The target is a copper amine oxidase-like protein from Eubacteriales, or possibly one domain of it.

Target sequence: MAQFTPVYGTITSITPMQAADSTQDCTLLFFVMTQDIGPVTFTVTPLTYVEGQETLKPGDPIVAFYDNSVPTPLIYPPRYHAVLIAETDDGLFAAFDYFDENLVNSDATLKLNLSEKGGTEVLMANGQIYYGTPANHYLLVLYSTTTRSIPAMTTPEKIIVFCSE

Starting minibinder, 89 residues: DEEEGEEVLKELLSSPGRKSVEEIEELLSKLEEVYRMVDEHGNLVYYFKVNGKLYLLNIDPEGEYEIQPIGPDLFSPEEFKSKFKRWKR

Computed backbone of the complex, before any changes:
């Protein structure tokens, strides 16, 4: 299973990635200031999932996820490939992880409570309504509050279901 | 001056990865205000301004370098002061 690491921060600049042979036309560098780990850069390509298909800009608060199993060059600022980006304004948090048949994520830190009808918007990655169960899928989960239990429980505002086909 | 800074930047942007550390530092020495840090991996990181725009130039331990424009808010003032020192050749 792939493990995705979140980085919360604020975009400070976005530049095209320059290559000596101009083969990187479709790659952007996002420079991100964080509270805890210093500056980070992300490569963003057309395959990066950006929630809501937003056009991101300097000043936007975000969370970006990278695959922590992929080796990265040891450069400064640290540089990762962004698999997924979501805006985090208005106090939103994000989880991007596999959720099992009980709607519990891979390290058992978060459980989803979807028993209340109409409380959570559930979409596919292309923005269409997902009518199935979110269980047994990789999910992006956007939420603002959790219980203090173990695992923490949330009724999220939004779920994006990533189907393996 | 502004013209000299633009010439330095133009030279640093030309043929990336083809300059030695000495050549890069010679070019940077022509700028009025350059800051440097060394990170935990041995990267040399230079922070400087040309005509109101900020740049980072990173030289890795094997001598490969990269230069990128950055925004003014990439570092908090406290973080900048803790990591960067005024650099003179």
């Amino acid at each position: 299973m792939a493990q995705f690491t979140p980085v919360y921060g604020t975009i400070t600049s976005i530049t095209p990635m320059q290559a000596a042979d101009s083969t990187q036309d479709c790659t952007l560098l996002f420079f991100v200031m964080t509270q805890d780990i210093g500056p980070v850069t992300f490569t963003v390509t057309p395959l990066t999932y950006v929630e809501g298909q937003e056009t991101l800009k300097p000043g936007d608060p975000i969370v970006a996820f990278y695959d922590n199993s992929v080796p990265t060059p040891l450069i400064y600022p640290p540089r990762y490939h962004a698999v997924l980006i979501a805006e985090t304004d208005d106090g939103l948090f994000a989880a991007f992880d596999y959720f099992d048949e009980n709607l519990v994520n891979s390290d058992a830190t978060l459980k989803l409570n979807l028993s209340e009808k109409g409380g959570t918007e559930v979409l596919m990655a292309n923005g269409q309504i997902y009518y199935g169960t979110p269980a047994n899928h990789y999910l992006l989960v956007l939420y603002s509050t959790t219980t203090r239990s173990i695992p923490a429980m949330t009724t999220p505002e939004k779920i994006i279901v990533f189907c393996s086909e | 001056d502004e013209e000299e800074g633009e010439e330095v930047l133009k030279e640093l942007l030309s043929s990336p990865g083809r300059k030695s550390v000495e050549e890069i530092e010679e070019l940077l020495s022509k700028l009025e205000e350059v800051y440097r840090m060394v990170d935990e991996h041995g990267n040399l990181v230079y922070y400087f301004k040309v005509n109101g725009k900020l740049y980072l130039l990173n030289i890795d331990p094997e001598g490969e370098y990269e230069i990128q424009p950055i925004g003014p808010d990439l570092f908090s003032p406290e973080e900048f002061k803790s990591k960067f020192k005024r650099w003179k050749r």

The site combines a strand surface bearing target T15, L29, F31, P39 and R79 with a largely hydrophobic loop, target L74 through P77. Every structure and outcome here comes from computation, and no binding has been measured. Each mutant carries swaps in the binder and is compared with the working design, the best one up to that point.

## M37→Y and L74→F

Together, M37→Y and L74→F are expected to help greatly. Binder Y37 rests against target Y76, as methionine did. In a binder loop, L74 touched only target F31 and P39, whereas F74 also reaches V32, V40 and P77. Binder K83 gains contact with target Y76 as binder D39 loses it. The phenyl ring plausibly fills the hydrophobic patch better, although neither swap is tested alone. Both enter the working design.

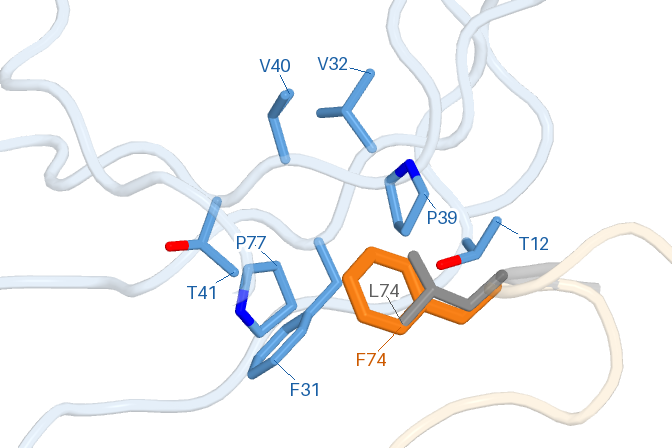
Binder L74→F, with the old side chain gray, the new one orange, and target residues including F31, V32, P39, V40 and P77 blue. Here and below, any dashes link polar atoms that lie close in one sampled model; the text follows the consensus of the predictions, so the two can differ.

## V45→Y and I70→Y

The mutant with V45→Y and I70→Y is far inferior by the score and is dropped. Binder V45 ordinarily meets target Y76, and binder I70 meets target F31. Tyrosine may be too bulky at either spot, but the mutant has no reliable placement from which to judge.

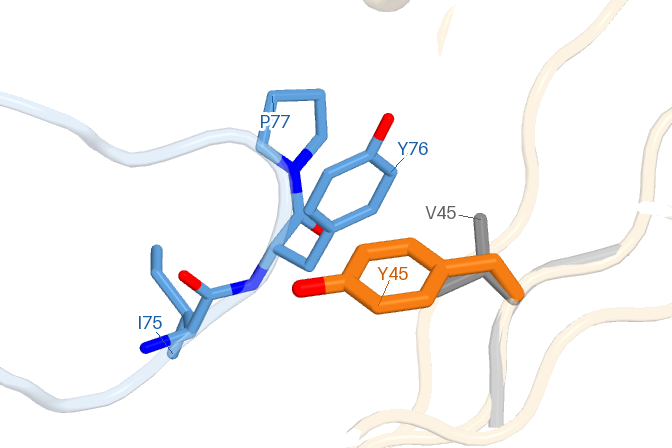
Binder V45→Y, overlaid on the working design's pose, beside target I75, Y76 and P77.

## E66→F and F75→L

Pairing E66→F with F75→L is predicted to be very damaging. Binder strand position 66 trades its salt bridge to target R79 for packing against I75. Binder L75 retains target P39 but loses Y76. New contacts from binder Q68 and F74 apparently cannot replace the charge pair and aromatic packing. Neither swap is kept.

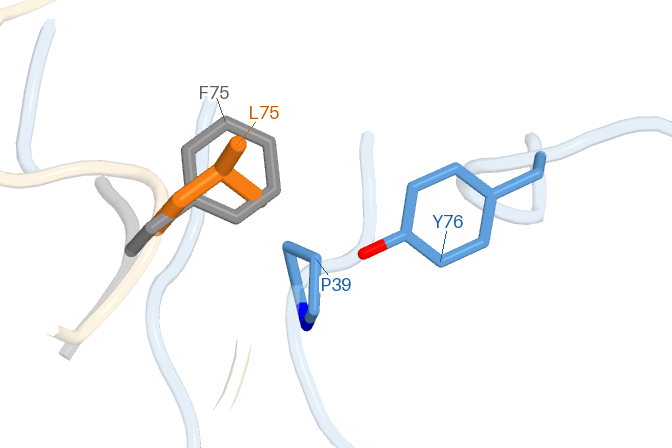
Binder F75→L with target P39 and Y76.

## N43→R and F74→M

N43→R with F74→M is expected to hurt badly, so the working design stands. Binder R43 keeps the hydrogen bond to the target L74 backbone and adds one to I75. Binder M74, however, holds only target F31 and P77, giving up V32, P39 and V40. Losing the ring's broad coverage may outweigh the gains elsewhere.

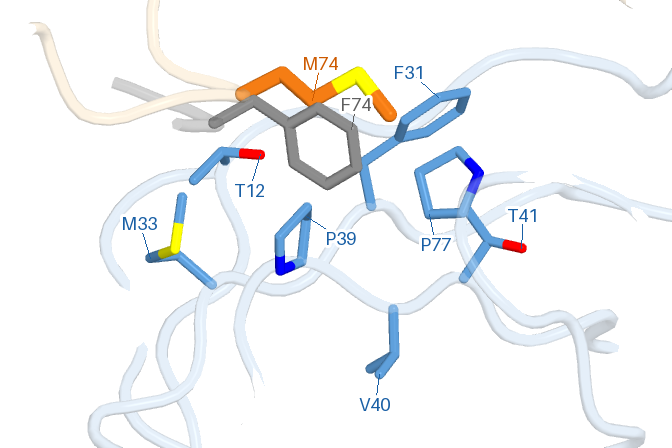
Binder F74→M among target residues including F31, P39, V40 and P77.

## L56→V and F75→H

By the score, L56→V plus F75→H is markedly inferior, and both are discarded. In the working design, binder L56 lies against target P77, and binder F75 against target P39 and Y76. Shorter valine and more polar histidine could weaken this packing, though the mutant's position on the target is uncertain.

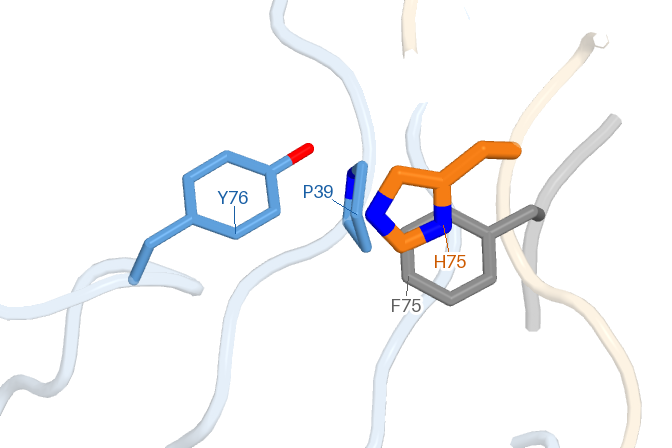
Binder F75→H near target P39 and Y76.

## Y37→V, F74→V and F75→W

The combination of Y37→V, F74→V and F75→W is predicted to be severely damaging and is set aside. No dependable complex emerges. The valines remove binder rings facing target Y76 and the F31 patch, while tryptophan enlarges the ring beside target P39. Lost packing or crowding could be responsible.

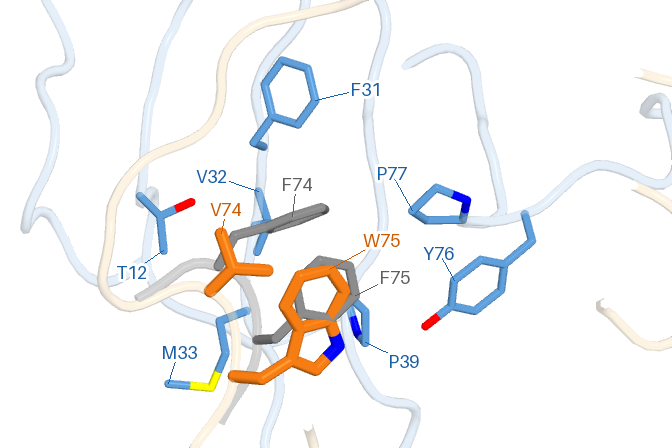
Binder F74→V and F75→W, overlaid on the working design's pose, near target F31, P39, Y76 and P77.

## E4→I, K19→L and P69→D

With E4→I, K19→L and P69→D, the mutant is superior by the score. Binder positions 4 and 19 make no consistent target contact before or after. Binder strand position 69 exchanges packing on target T15 for a backbone hydrogen bond to S13. The binder I70 backbone now bonds to target T12, which binder F74 also touches. Unlike proline, aspartate has a backbone NH, which may favor strand pairing, although this swap is not isolated. All three carry forward.

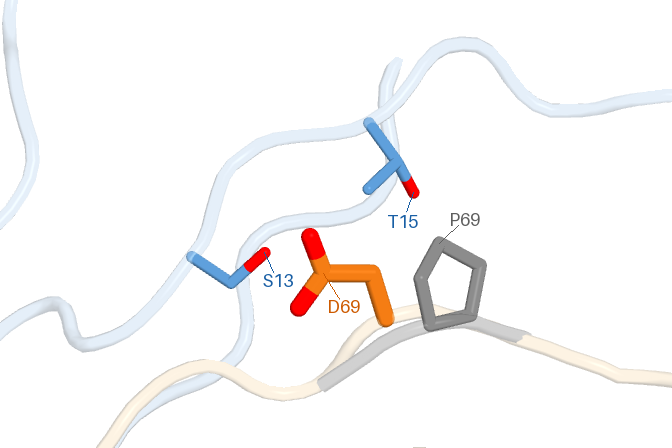
Binder P69→D beside target S13 and T15.

## H41→F, N58→S and D69→T

Introducing H41→F, N58→S and D69→T is expected to hurt greatly, and none is retained. Beforehand, binder H41 touches target L74, binder N58 bonds to the target Y76 backbone, and binder D69 bonds to target S13. Serine may be too short to preserve asparagine's bond, but the modelled arrangement is too uncertain to tell.

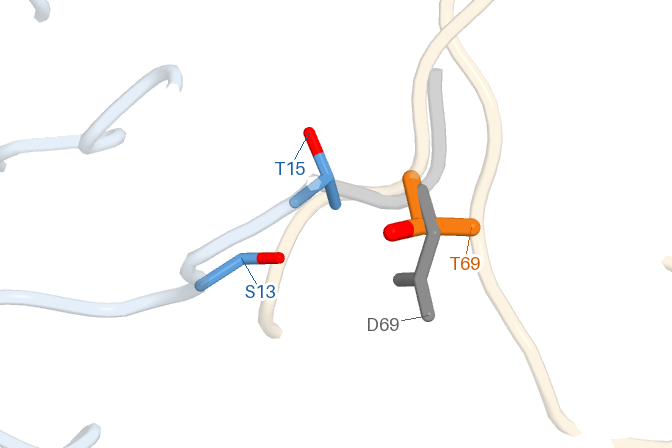
Binder D69→T, overlaid on the working design's pose, with target S13 and T15.

## E6→R and L54→N

The pair E6→R and L54→N is predicted to be advantageous and joins the working design. Binder position 6 sits in the first helix and position 54 in the third strand. Neither steadily touches the target with its old or new side chain, so the contacts do not explain the gain.

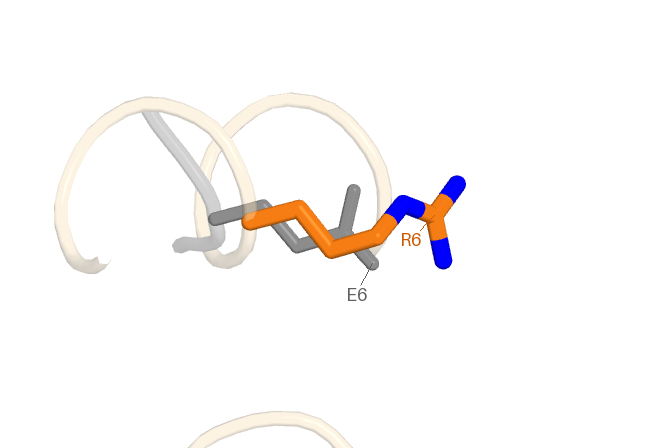
Binder E6→R, with no target residue near enough to draw.

## Y37→K, Q68→E and F74→V

A mutant bearing Y37→K, Q68→E and F74→V is far inferior by the score and is not kept. It cannot be placed with confidence. The swaps remove rings that cover target Y76 and the F31 patch. They also put a charge where binder Q68 bonds to target T15 and lies against nonpolar L29 and F31. Any of these could contribute.

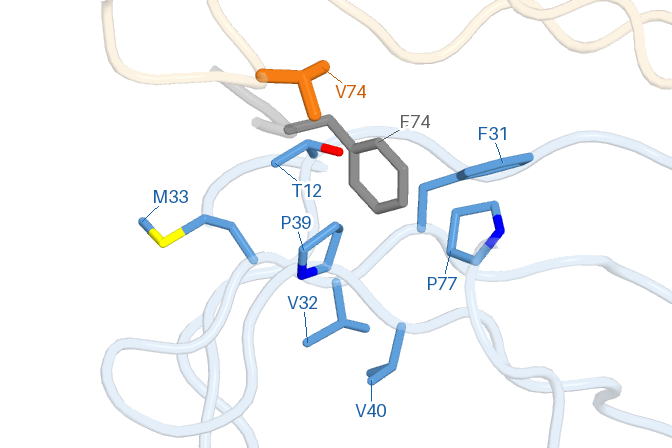
Binder F74→V, overlaid on the working design's pose, near target F31, V32, P39, V40 and P77.

## H41→R and E79→N

Combining H41→R and E79→N is predicted to be highly damaging. Binder R41 still touches target L74 and adds a bond to the I75 backbone. In the binder's third helix, E79 packed against target P39 and hydrogen-bonded to Y76, but N79 only grazes them, perhaps because it is shorter. Binder Q68 also loses its bond to target T15, and binder F84 leaves target Y76. The working design is unchanged.

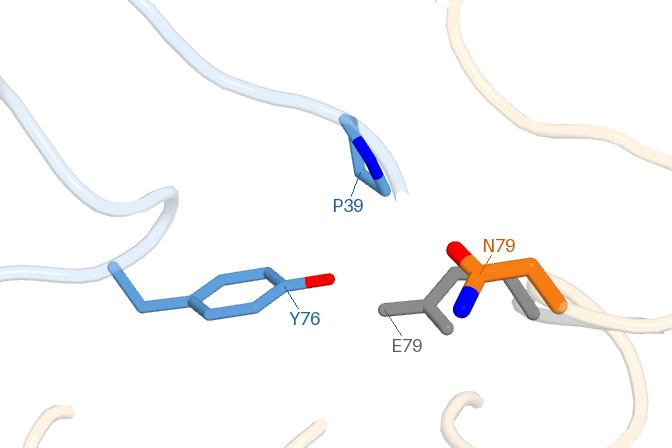
Binder E79→N with target P39 and Y76.

## V45→S and Q68→E

V45→S alongside Q68→E is expected to hurt severely, and both are dropped. The prediction yields no trustworthy arrangement. Serine offers target Y76 less nonpolar surface than valine does, and glutamate may be costly to bury against target L29 and F31.

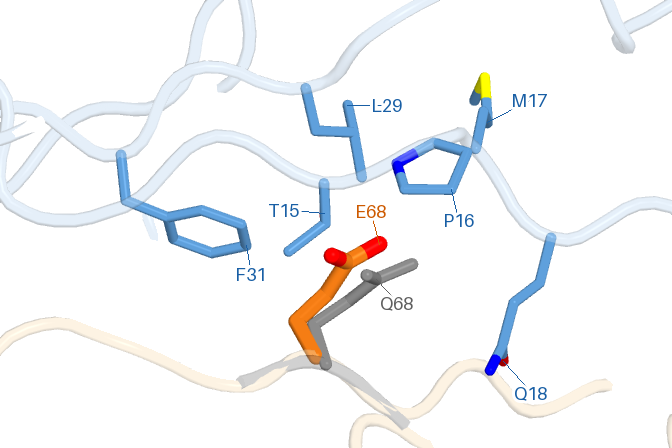
Binder Q68→E, overlaid on the working design's pose, near target T15, L29 and F31.

## L13→A, E66→K and I70→V

The swaps L13→A, E66→K and I70→V give a mutant that is greatly inferior by the score and is discarded. Its placement is unresolved. Binder L13 only brushed target Q18, so likelier causes are lysine repelling target R79, where glutamate formed a salt bridge, or valine covering less of target F31.

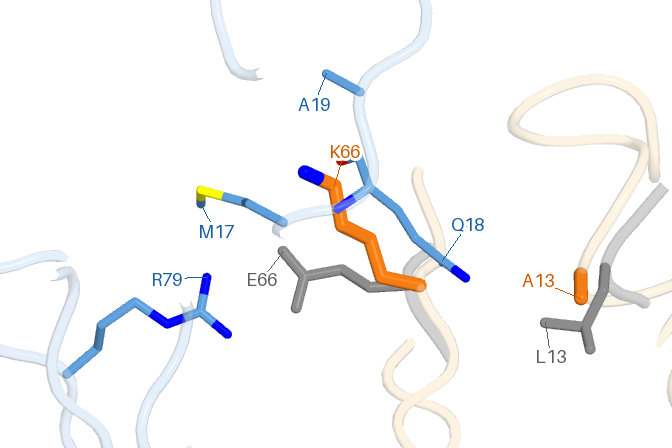
Binder E66→K and L13→A, overlaid on the working design's pose, with target M17, Q18, A19 and R79.

## N43→E and F75→T

Making N43→E and F75→T is predicted to be very damaging, and neither carries forward. Binder position 43 moves its hydrogen bond from the backbone of target L74 to that of Y76. Binder T75 loses the ring's packing on target P39 and Y76 and scarcely reaches M33. The whole binder shifts, separating its F74 from target F31, which suggests that one or both original residues help set its orientation.

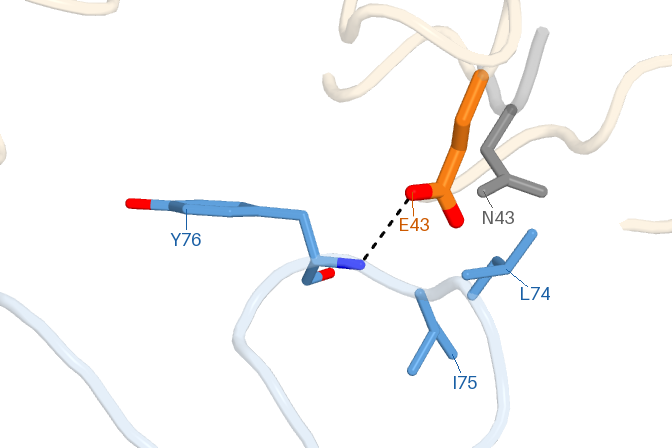
Binder N43→E beside target L74, I75 and Y76.

## I70→K, F74→V and F84→M

Jointly, I70→K, F74→V and F84→M are expected to hurt badly and are not adopted. No convincing complex is predicted. These binder loop positions ordinarily cover the target F31 patch and Y76. Adding charge and removing two rings probably erodes that hydrophobic cover.

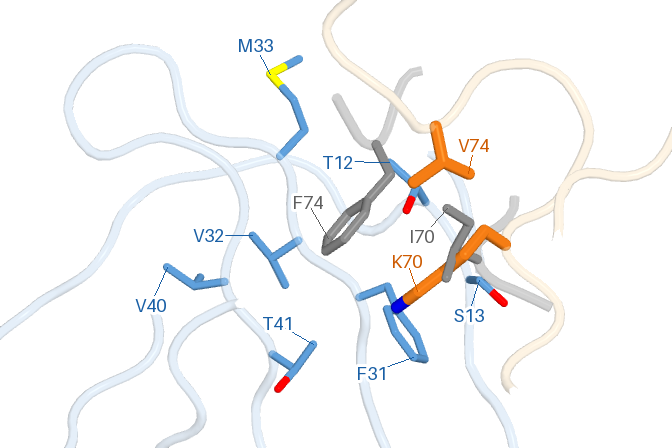
Binder F74→V and I70→K, overlaid on the working design's pose, near target T12, S13, F31 and V40.

## The resulting design

The best design overall carries E4→I, E6→R, K19→L, M37→Y, L54→N, P69→D and L74→F. It is far superior to the start by the score, and its interface is predicted with confidence.

Final sequence: DEEIGREVLKELLSSPGRLSVEEIEELLSKLEEVYRYVDEHGNLVYYFKVNGKNYLLNIDPEGEYEIQDIGPDFFSPEEFKSKFKRWKR

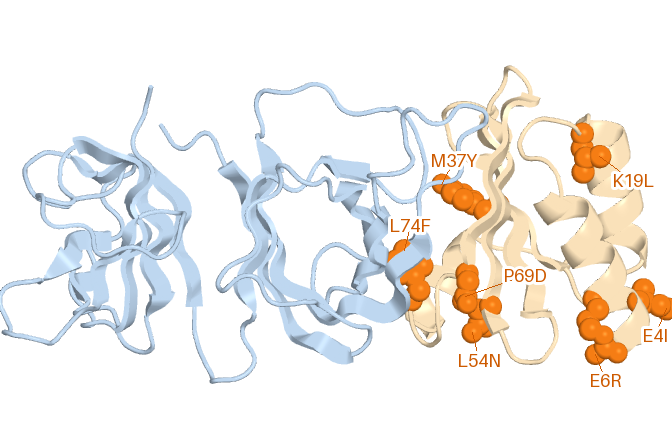
The final complex, with the target pale blue, the binder pale orange, and side chains that differ from the start as orange spheres.

The predictions favor a binder with phenylalanine at 74 spanning the patch around target F31, and another at 75 bridging target P39 and Y76. Binder Y37, V45, K83 and F84 supply further packing around target Y76, while aliphatic binder L56 and I70 cover target P77 and F31.

They also favor backbone hydrogen bonds from binder positions 67, 69 and 70 to target Q18, S13 and T12, with no proline at 69. Preferred polar contacts join acidic binder E66 and E79 to target R79 and Y76, neutral binder Q68 to target T15, and the amides of binder N43 and N58 to the target loop's backbone.

Because the swaps come in groups, each preference remains an inference. Overall, the predictions disfavor replacing the binder's rings at 74 and 75, removing the negative charge at 66, adding one at 68, and changing the size or polarity of V45 and I70.